# A nanobody on the helical face of an integrase

A protein surface that mixes hydrocarbon with charge poses a double problem: a partner must cover the nonpolar groups closely while leaving the charged ones access to water or a polar partner. The site studied here, on a site-specific integrase from Escherichia coli, was such a surface, with aliphatic, aromatic and acidic side chains spread over helices and adjoining loops.

Target sequence: MCAPNTIDTYARGVNDWLAFCHSVALTAAVAGRDTVALYVRSLHTGRQLAAATIRHRLTVVRLYNDWLCEEGIRERNPVRRGVWKTEGKEKLV

Starting nanobody: EVQLVESGGGLVQAGESLRLSCAASGSIENILLVGWYRQPPGKQREGVAAIDMISTPYYAESVKGRFAISKANAKNTVYLQMNSLRPEDTAVYYCKVRRISTSYWGQGTQVTVSS

Folding the sequences together gives this model.
């Protein structure tokens, strides 16, 4: 069995993302890049989370959407690869 | 470990209904997604329906309007109500649970729809 902290952290992140999608009347199957940008803004401006914490939350969202693609629930992952590279930070500004 | 027990399969006539159950036990905290998959004779396994942590259902196009996924959290059980069954719905149906690092599959239950 995996360590409880690791499982709990990812499950909380997925639940947080799902709740955000619901708050803007979307499901995870249709939430797009613009929704991810709004989520990041809510974490940064609304909840004042540190950049490292926000990057972790985006990693969780990306992994969950990879699974939705694998399961056939959606075609494309809305979290762009490379958006969190050191020079490009359009989602975290 | 998660243990899955599927039930409710059988032989029915076209147009009839069946209800599949998937009871989960063991380390069931933080299940992210529960799904039903089916493998028709001579074909690859395909997704049928899934339900997420906030009970949002998702369906394959071929079953929308006929099948309904639901869950009973108090019983740790996920259901697939299958209405208006057709011969092409004939398959072994599998329950799958997804956690962060691991997926768990049930043993499968046979559904056979005769015309």
């Amino acid at each position: 069995m995996c360590a409880p902290n690791t499982i709990d952290t990812y499950a909380r992140g997925v639940n947080d993302w799902l709740a955000f999608c619901h708050s803007v009347a979307l499901t995870a199957a249709v939430a797009g890049r613009d929704t991810v940008a709004l989520y990041v803004r809510s974490l940064h401006t609304g909840r004042q989370l540190a950049a490292a914490t926000i990057r972790h939350r985006l990693t969780v969202v990306r992994l969950y959407n990879d699974w939705l693609c694998e399961e056939g629930i959606r075609e494309r992952n809305p979290v762009r690869r490379g958006v969190w590279k050191t020079e490009g930070k359009e989602k975290l500004v | 470990e998660v243990q899955l027990v599927e039930s409710g399969g059988g032989l029915v006539q076209a147009g009839e209904s069946l209800r599949l159950s998937c009871a989960a036990s063991g380390s069931i905290e933080n299940i992210l997604l529960v799904g039903w998959y089916r493998q028709p004779p001579g074909k690859q396994r395909e997704g049928v329906a899934a339900i997420d942590m906030i009970s949002t259902p998702y369906y394959a196009e071929s079953v929308k309007g006929r099948f309904a996924i639901s869950k009973a959290n108090a019983k740790n059980t996920v259901y697939l109500q299958m209405n208006s069954l057709r011969p092409e719905d004939t398959a072994v149906y599998y329950c799958k649970v997804r956690r962060i690092s691991t997926s768990y599959w049930g043993q499968g239950t046979q559904v056979t729809v005769s015309s």

All structures were computed, and effects on binding were judged by a model rather than measured. Residues are numbered sequentially along each chain, not by an antibody scheme. Each variant was made from, and compared with, the best design so far, called the template. Mutations always refer to the binder.

## The loops over W67, L18 and I73

R98V, in CDR3, was a predicted loss for binding. The arginine had lain against the target's W67, and with valine the complex could not be placed reliably. A short, branched side chain probably lacked the reach to cover the indole ring.

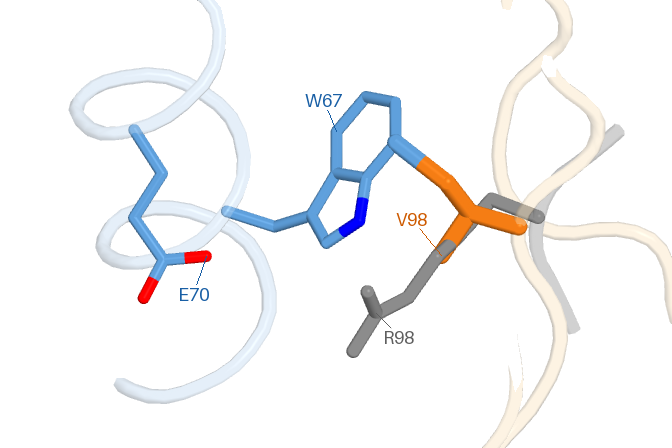
R98V beside target W67 and E70, with the old side chain gray, the new one orange and target residues blue, as in all close-ups. Here and below, any dashes link polar atoms that lie close in one sampled model; the description keeps to bonds found in a majority of the models.

Under L32D, in CDR1, modelled binding was worse. The leucine had rested on target A11, V14 and W67, whereas the aspartate variant had no dependable docking position. Burying a carboxylate among nonpolar groups costs hydration, a likely reason for the decline.

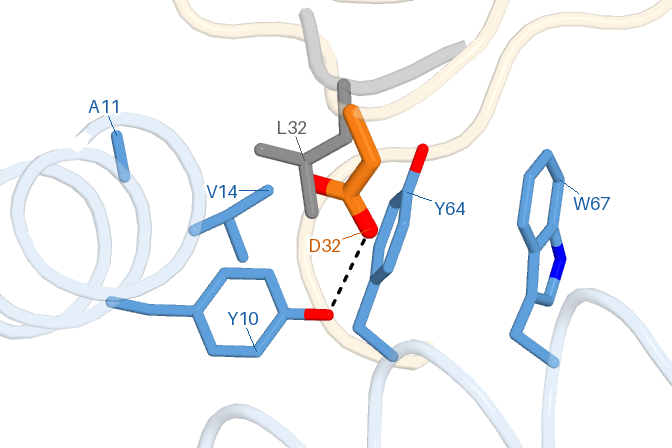
L32D among target Y10, A11, V14, Y64 and W67.

I54V, in CDR2, reduced predicted binding. The isoleucine had packed against target L18, and with valine the binding mode became uncertain. Even one carbon less may have loosened this contact.

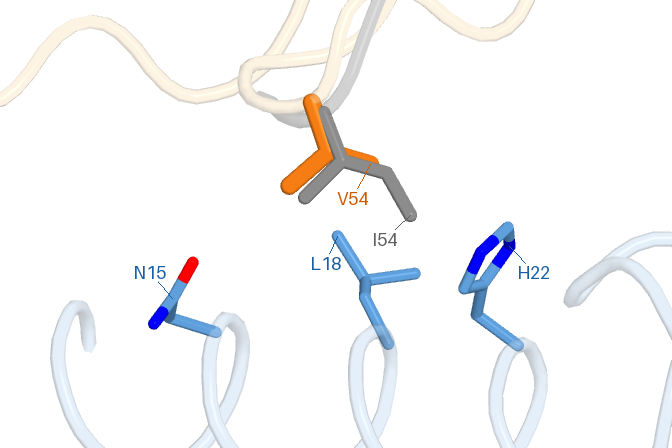
I54V near target N15, L18 and H22, with the variant laid onto the template's pose.

Y58F, also in CDR2, presumably made the binder inferior to the template. The tyrosine had covered target A29 and I73. Phenylalanine kept the ring but gave no trustworthy pose, and no recorded hydrogen bond explained why the hydroxyl should matter.

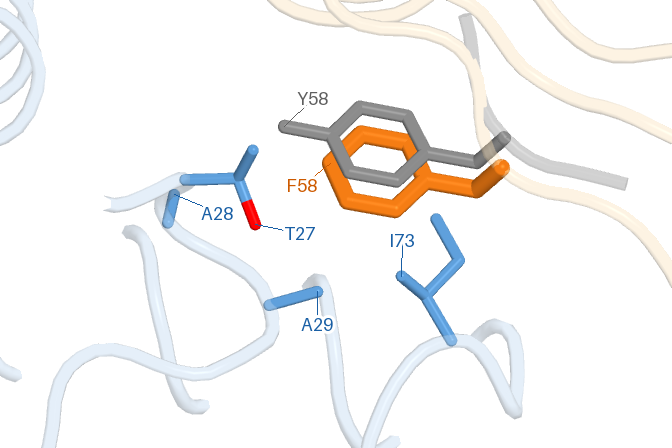
Y58F beside target T27, A28, A29 and I73.

I54Y with K96V, in CDR2 and CDR3, counted as a computed loss. The pair replaced the isoleucine on target L18 and removed the lysine that formed a salt bridge with target E71. No convincing complex emerged, and either mutation could have been responsible.

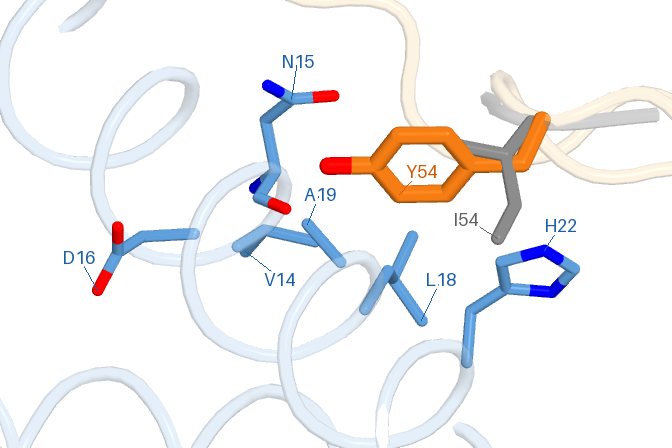
I54Y near target N15, L18 and H22, with the variant laid onto the template's pose.

With L32W in CDR1 and R99S in CDR3, binding was expected to be worse. The arginine had only grazed target I7 and W67, while the leucine sat on A11, V14 and W67. The variant's placement was unreliable, perhaps because tryptophan was too bulky, although it was not tested alone. The starting design remained the template.

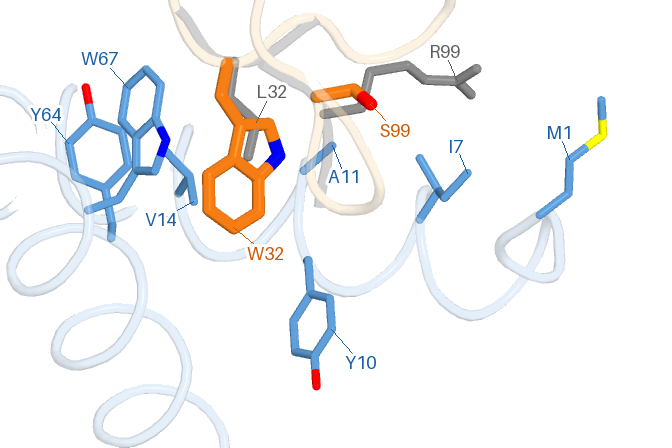
L32W and R99S with target I7, Y10, A11, V14, Y64 and W67.

## CDR1 and the I73 flank

E29R with L32I, both in CDR1, greatly boosted predicted binding. The glutamate had made no steady contact, whereas the arginine just reached target D8. At position 32, packing moved from target A11, V14 and W67 to Y64 and W67, and binder M53 picked up A11.

Reversing the charge plausibly suited the acidic D8, and isoleucine offered a different shape without the charge of aspartate or the bulk of tryptophan. The two contributions could not be separated. This variant became the template.

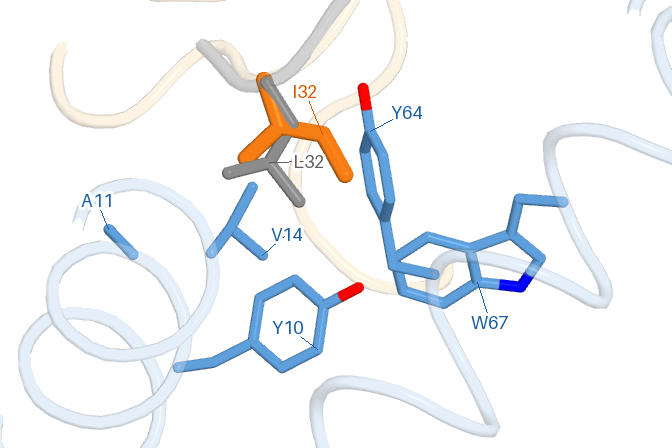
L32I among target Y10, A11, V14, Y64 and W67.

R29P in CDR1 with Y58G in CDR2 left the binder far inferior to the new template in the model. The arginine near target D8 and the ring over target A29 and I73 were both removed, and no credible pose remained. Proline restricts a backbone and glycine loosens it, so loop shape may have suffered too.

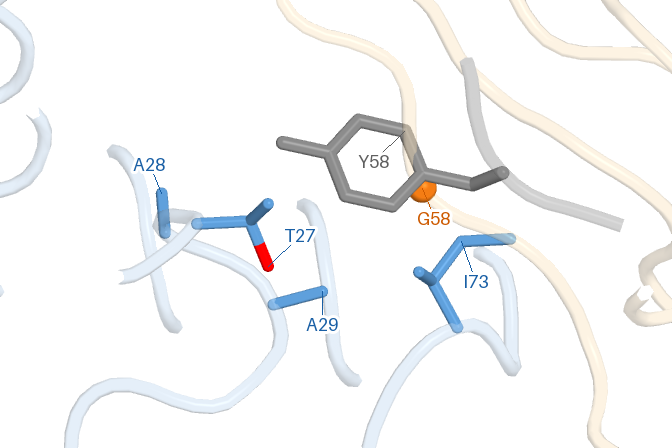
Y58G beside target T27, A28, A29 and I73.

Y58K in CDR2 with S101G in CDR3 was a large predicted loss. The serine had merely brushed target W67, while the tyrosine had lain on A29 and I73. The complex was poorly defined, and a flexible, charged lysine was probably a weak substitute for the ring, though the glycine may have contributed.

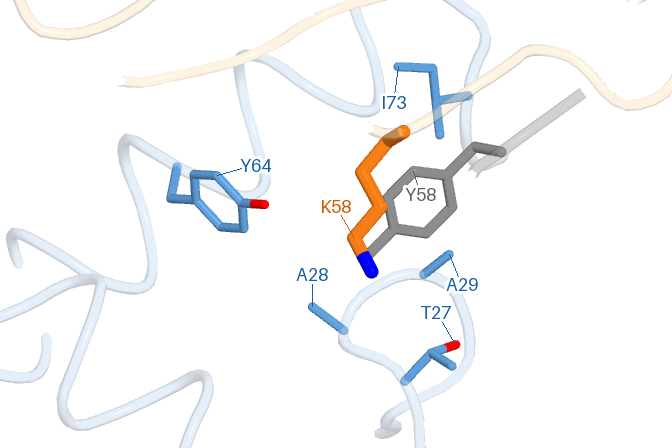
Y58K near target T27, A29, Y64 and I73.

Under L33W in CDR1 and R99E in CDR3, computed binding was far worse. The tryptophan kept the leucine's contacts with target E71 and I73 and added L68. The glutamate lost the arginine's faint touch on target I7, and a salt bridge from binder R98 to E71 disappeared. Crowding, or extra negative charge near an acidic site, might have outweighed the wider packing. The template was unchanged.

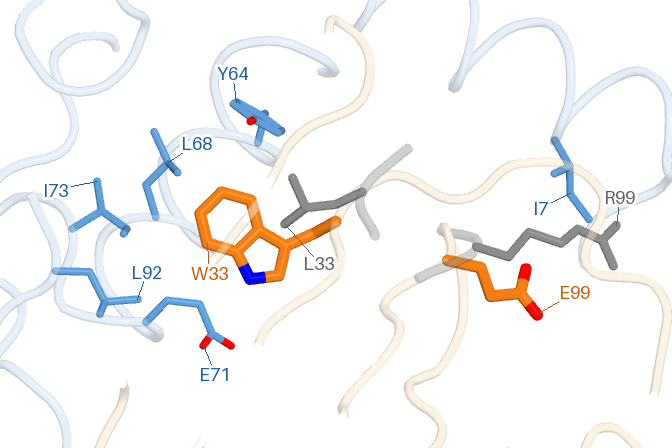
L33W and R99E with target I7, Y64, L68, E71 and I73.

## CDR3 near Y10, and the CDR2 loop

S101F, in CDR3, improved predicted binding. Where serine had scarcely met target W67, phenylalanine packed against C2 and Y10. Binder I100 gained contact with W67, while M53 lost A11. The ring apparently covered nonpolar surface beyond the reach of serine, and the mutation was carried into the template.

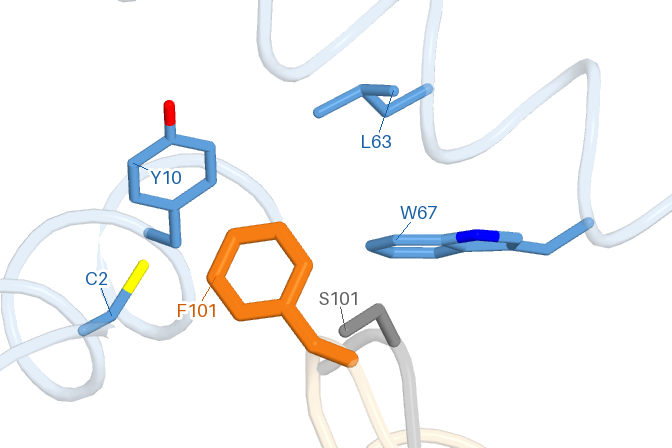
S101F with target C2, Y10, L63 and W67.

T56G, in CDR2, was expected to make the binder much inferior to the template. The threonine had packed on target T27, and the glycine variant could not be docked with confidence. Losing that contact, freeing the backbone, or both could account for this.

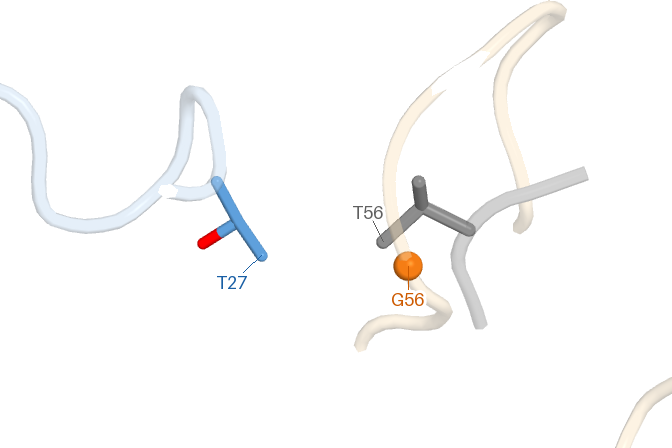
T56G beside target T27.

D52V, in the same loop, was a heavy loss for modelled binding. The aspartate had lain against target L18, but the binder now shifted, and valine packed on Y64 and L68, with a backbone hydrogen bond to Y64. Binder M53 gained target A11, Y64 and W67.

In exchange, binder R29 lost the salt bridge it made with target D8 in this template, and N30 lost both its hydrogen bond to D8 and its packing on A11. The new nonpolar contacts seemingly did not repay the displacement of CDR1.

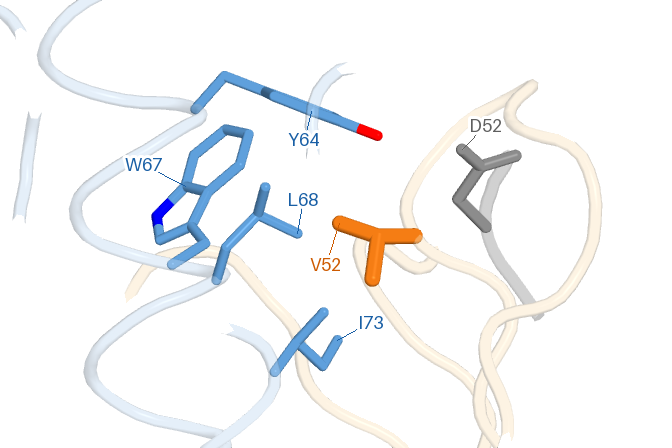
D52V with target Y64, W67, L68 and I73, with the old binder laid onto the new pose.

Under I100V, in CDR3, predicted binding was better. Valine kept the isoleucine's contacts with target I7, Y10 and A11 but released W67. Binder F101 took up W67, and I32 gained A11 and V14, although R98 lost a salt bridge to target E71. The smaller side chain may have let its neighbours settle more closely. This variant became the template.

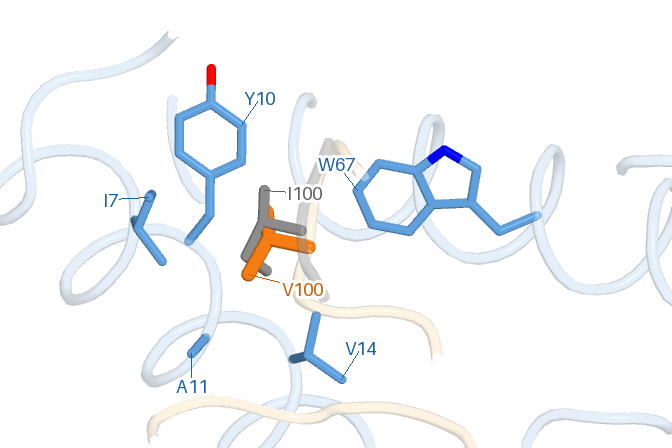
I100V among target I7, Y10, A11, V14 and W67.

## The margins of the interface

A50R with Y58R, both in CDR2, sharply reduced computed binding. The alanine and tyrosine had both packed on target I73, and the tyrosine on A29 as well. With arginines there, no reliable pose was found. Long, charged side chains probably suited this nonpolar flank poorly.

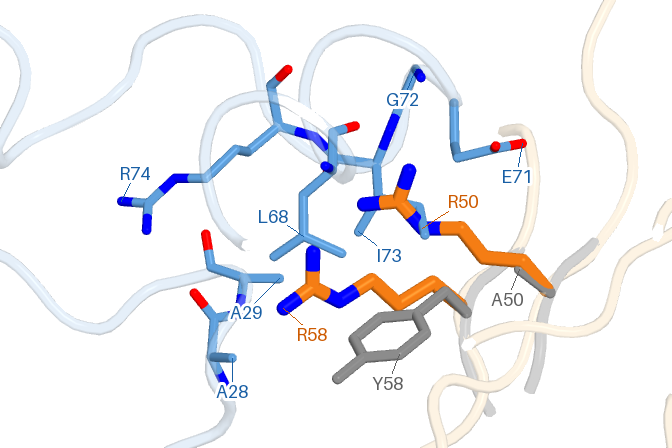
A50R and Y58R near target A29, E71, I73 and R74, with the variant laid onto the template's pose.

R99Y, in CDR3, presumably left the binder far inferior to the template. The arginine had only skimmed target I7, and tyrosine made no steady contact. Binder F101 traded target W67 for I7, and R98 regained its salt bridge to E71. These small changes did not readily explain so large a decline, though R99 may have supported the loop's shape or supplied useful positive charge.

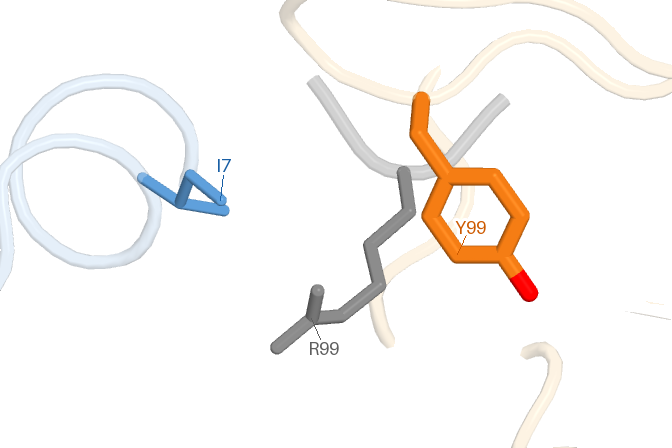
R99Y near target I7.

V34M, in CDR1, left predicted binding about where it was. Neither side chain touched the target steadily. Binder L33 moved from target E71 and I73 to Y64 and L68, framework Y37 gained E87, and T56 lost T27. The exchanges apparently balanced, and the mutation was not kept.

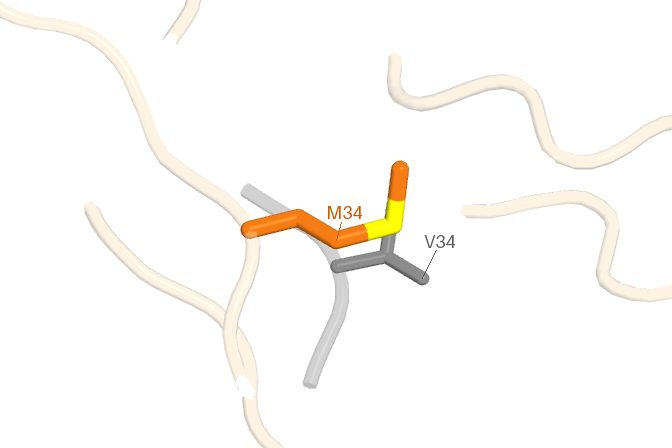
V34M, with no target residue close enough to be drawn.

With N30Y in CDR1 and M53Q in CDR2, modelled binding was worse. Tyrosine preserved the asparagine's packing on target I7 and A11 and its hydrogen bond to D8, and also packed on D8. Methionine had rested on target V14 and N15, whereas glutamine only grazed these, A11 and L18. Weaker packing by the polar glutamine was a plausible cause, but was not isolated.

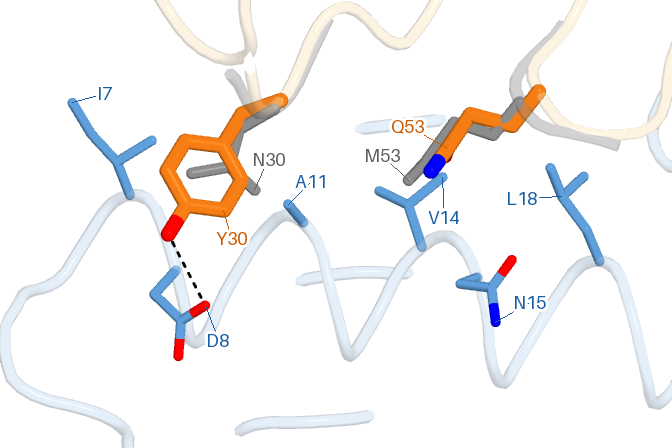
N30Y and M53Q with target I7, D8, A11, V14, N15 and L18.

## What the site asks of a binder

The best design carried E29R, L32I, I100V and S101F. It was predicted to bind far better than the starting nanobody, with a confidently modelled interface.

Final nanobody: EVQLVESGGGLVQAGESLRLSCAASGSIRNIILVGWYRQPPGKQREGVAAIDMISTPYYAESVKGRFAISKANAKNTVYLQMNSLRPEDTAVYYCKVRRVFTSYWGQGTQVTVSS

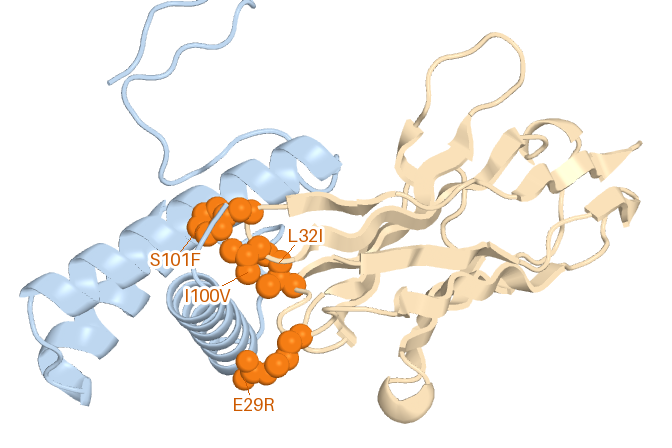
The final complex, with the target pale blue, the binder pale orange and the side chains that differ from the start as orange spheres.

The predictions favored a closely fitted nonpolar centre. Binder I32 lay on target A11, V14, Y64 and W67, V100 on I7, Y10 and A11, and F101 on C2, Y10 and W67. This suggested modest branched side chains at 32 and 100 and an aromatic ring at 101. On the flanks, the preferred design kept binder M53 on target V14 and N15, D52 and I54 on L18, T56 on T27, and L33, A50 and Y58 around I73.

The acidic rim was best met by positive charges and hydrogen-bonding groups. Binder R29 and N30 engaged target D8, K96 and Y37 engaged E71, and R98 paired with E70 while covering W67.

The predictions argued against a carboxylate at 32, valine at 52, and trimming 54, 56 or 98. Every variant that replaced Y58 or R99 also fared worse, though most carried a second mutation. Added contacts were not enough in themselves, and were favored mainly where the surrounding fit survived.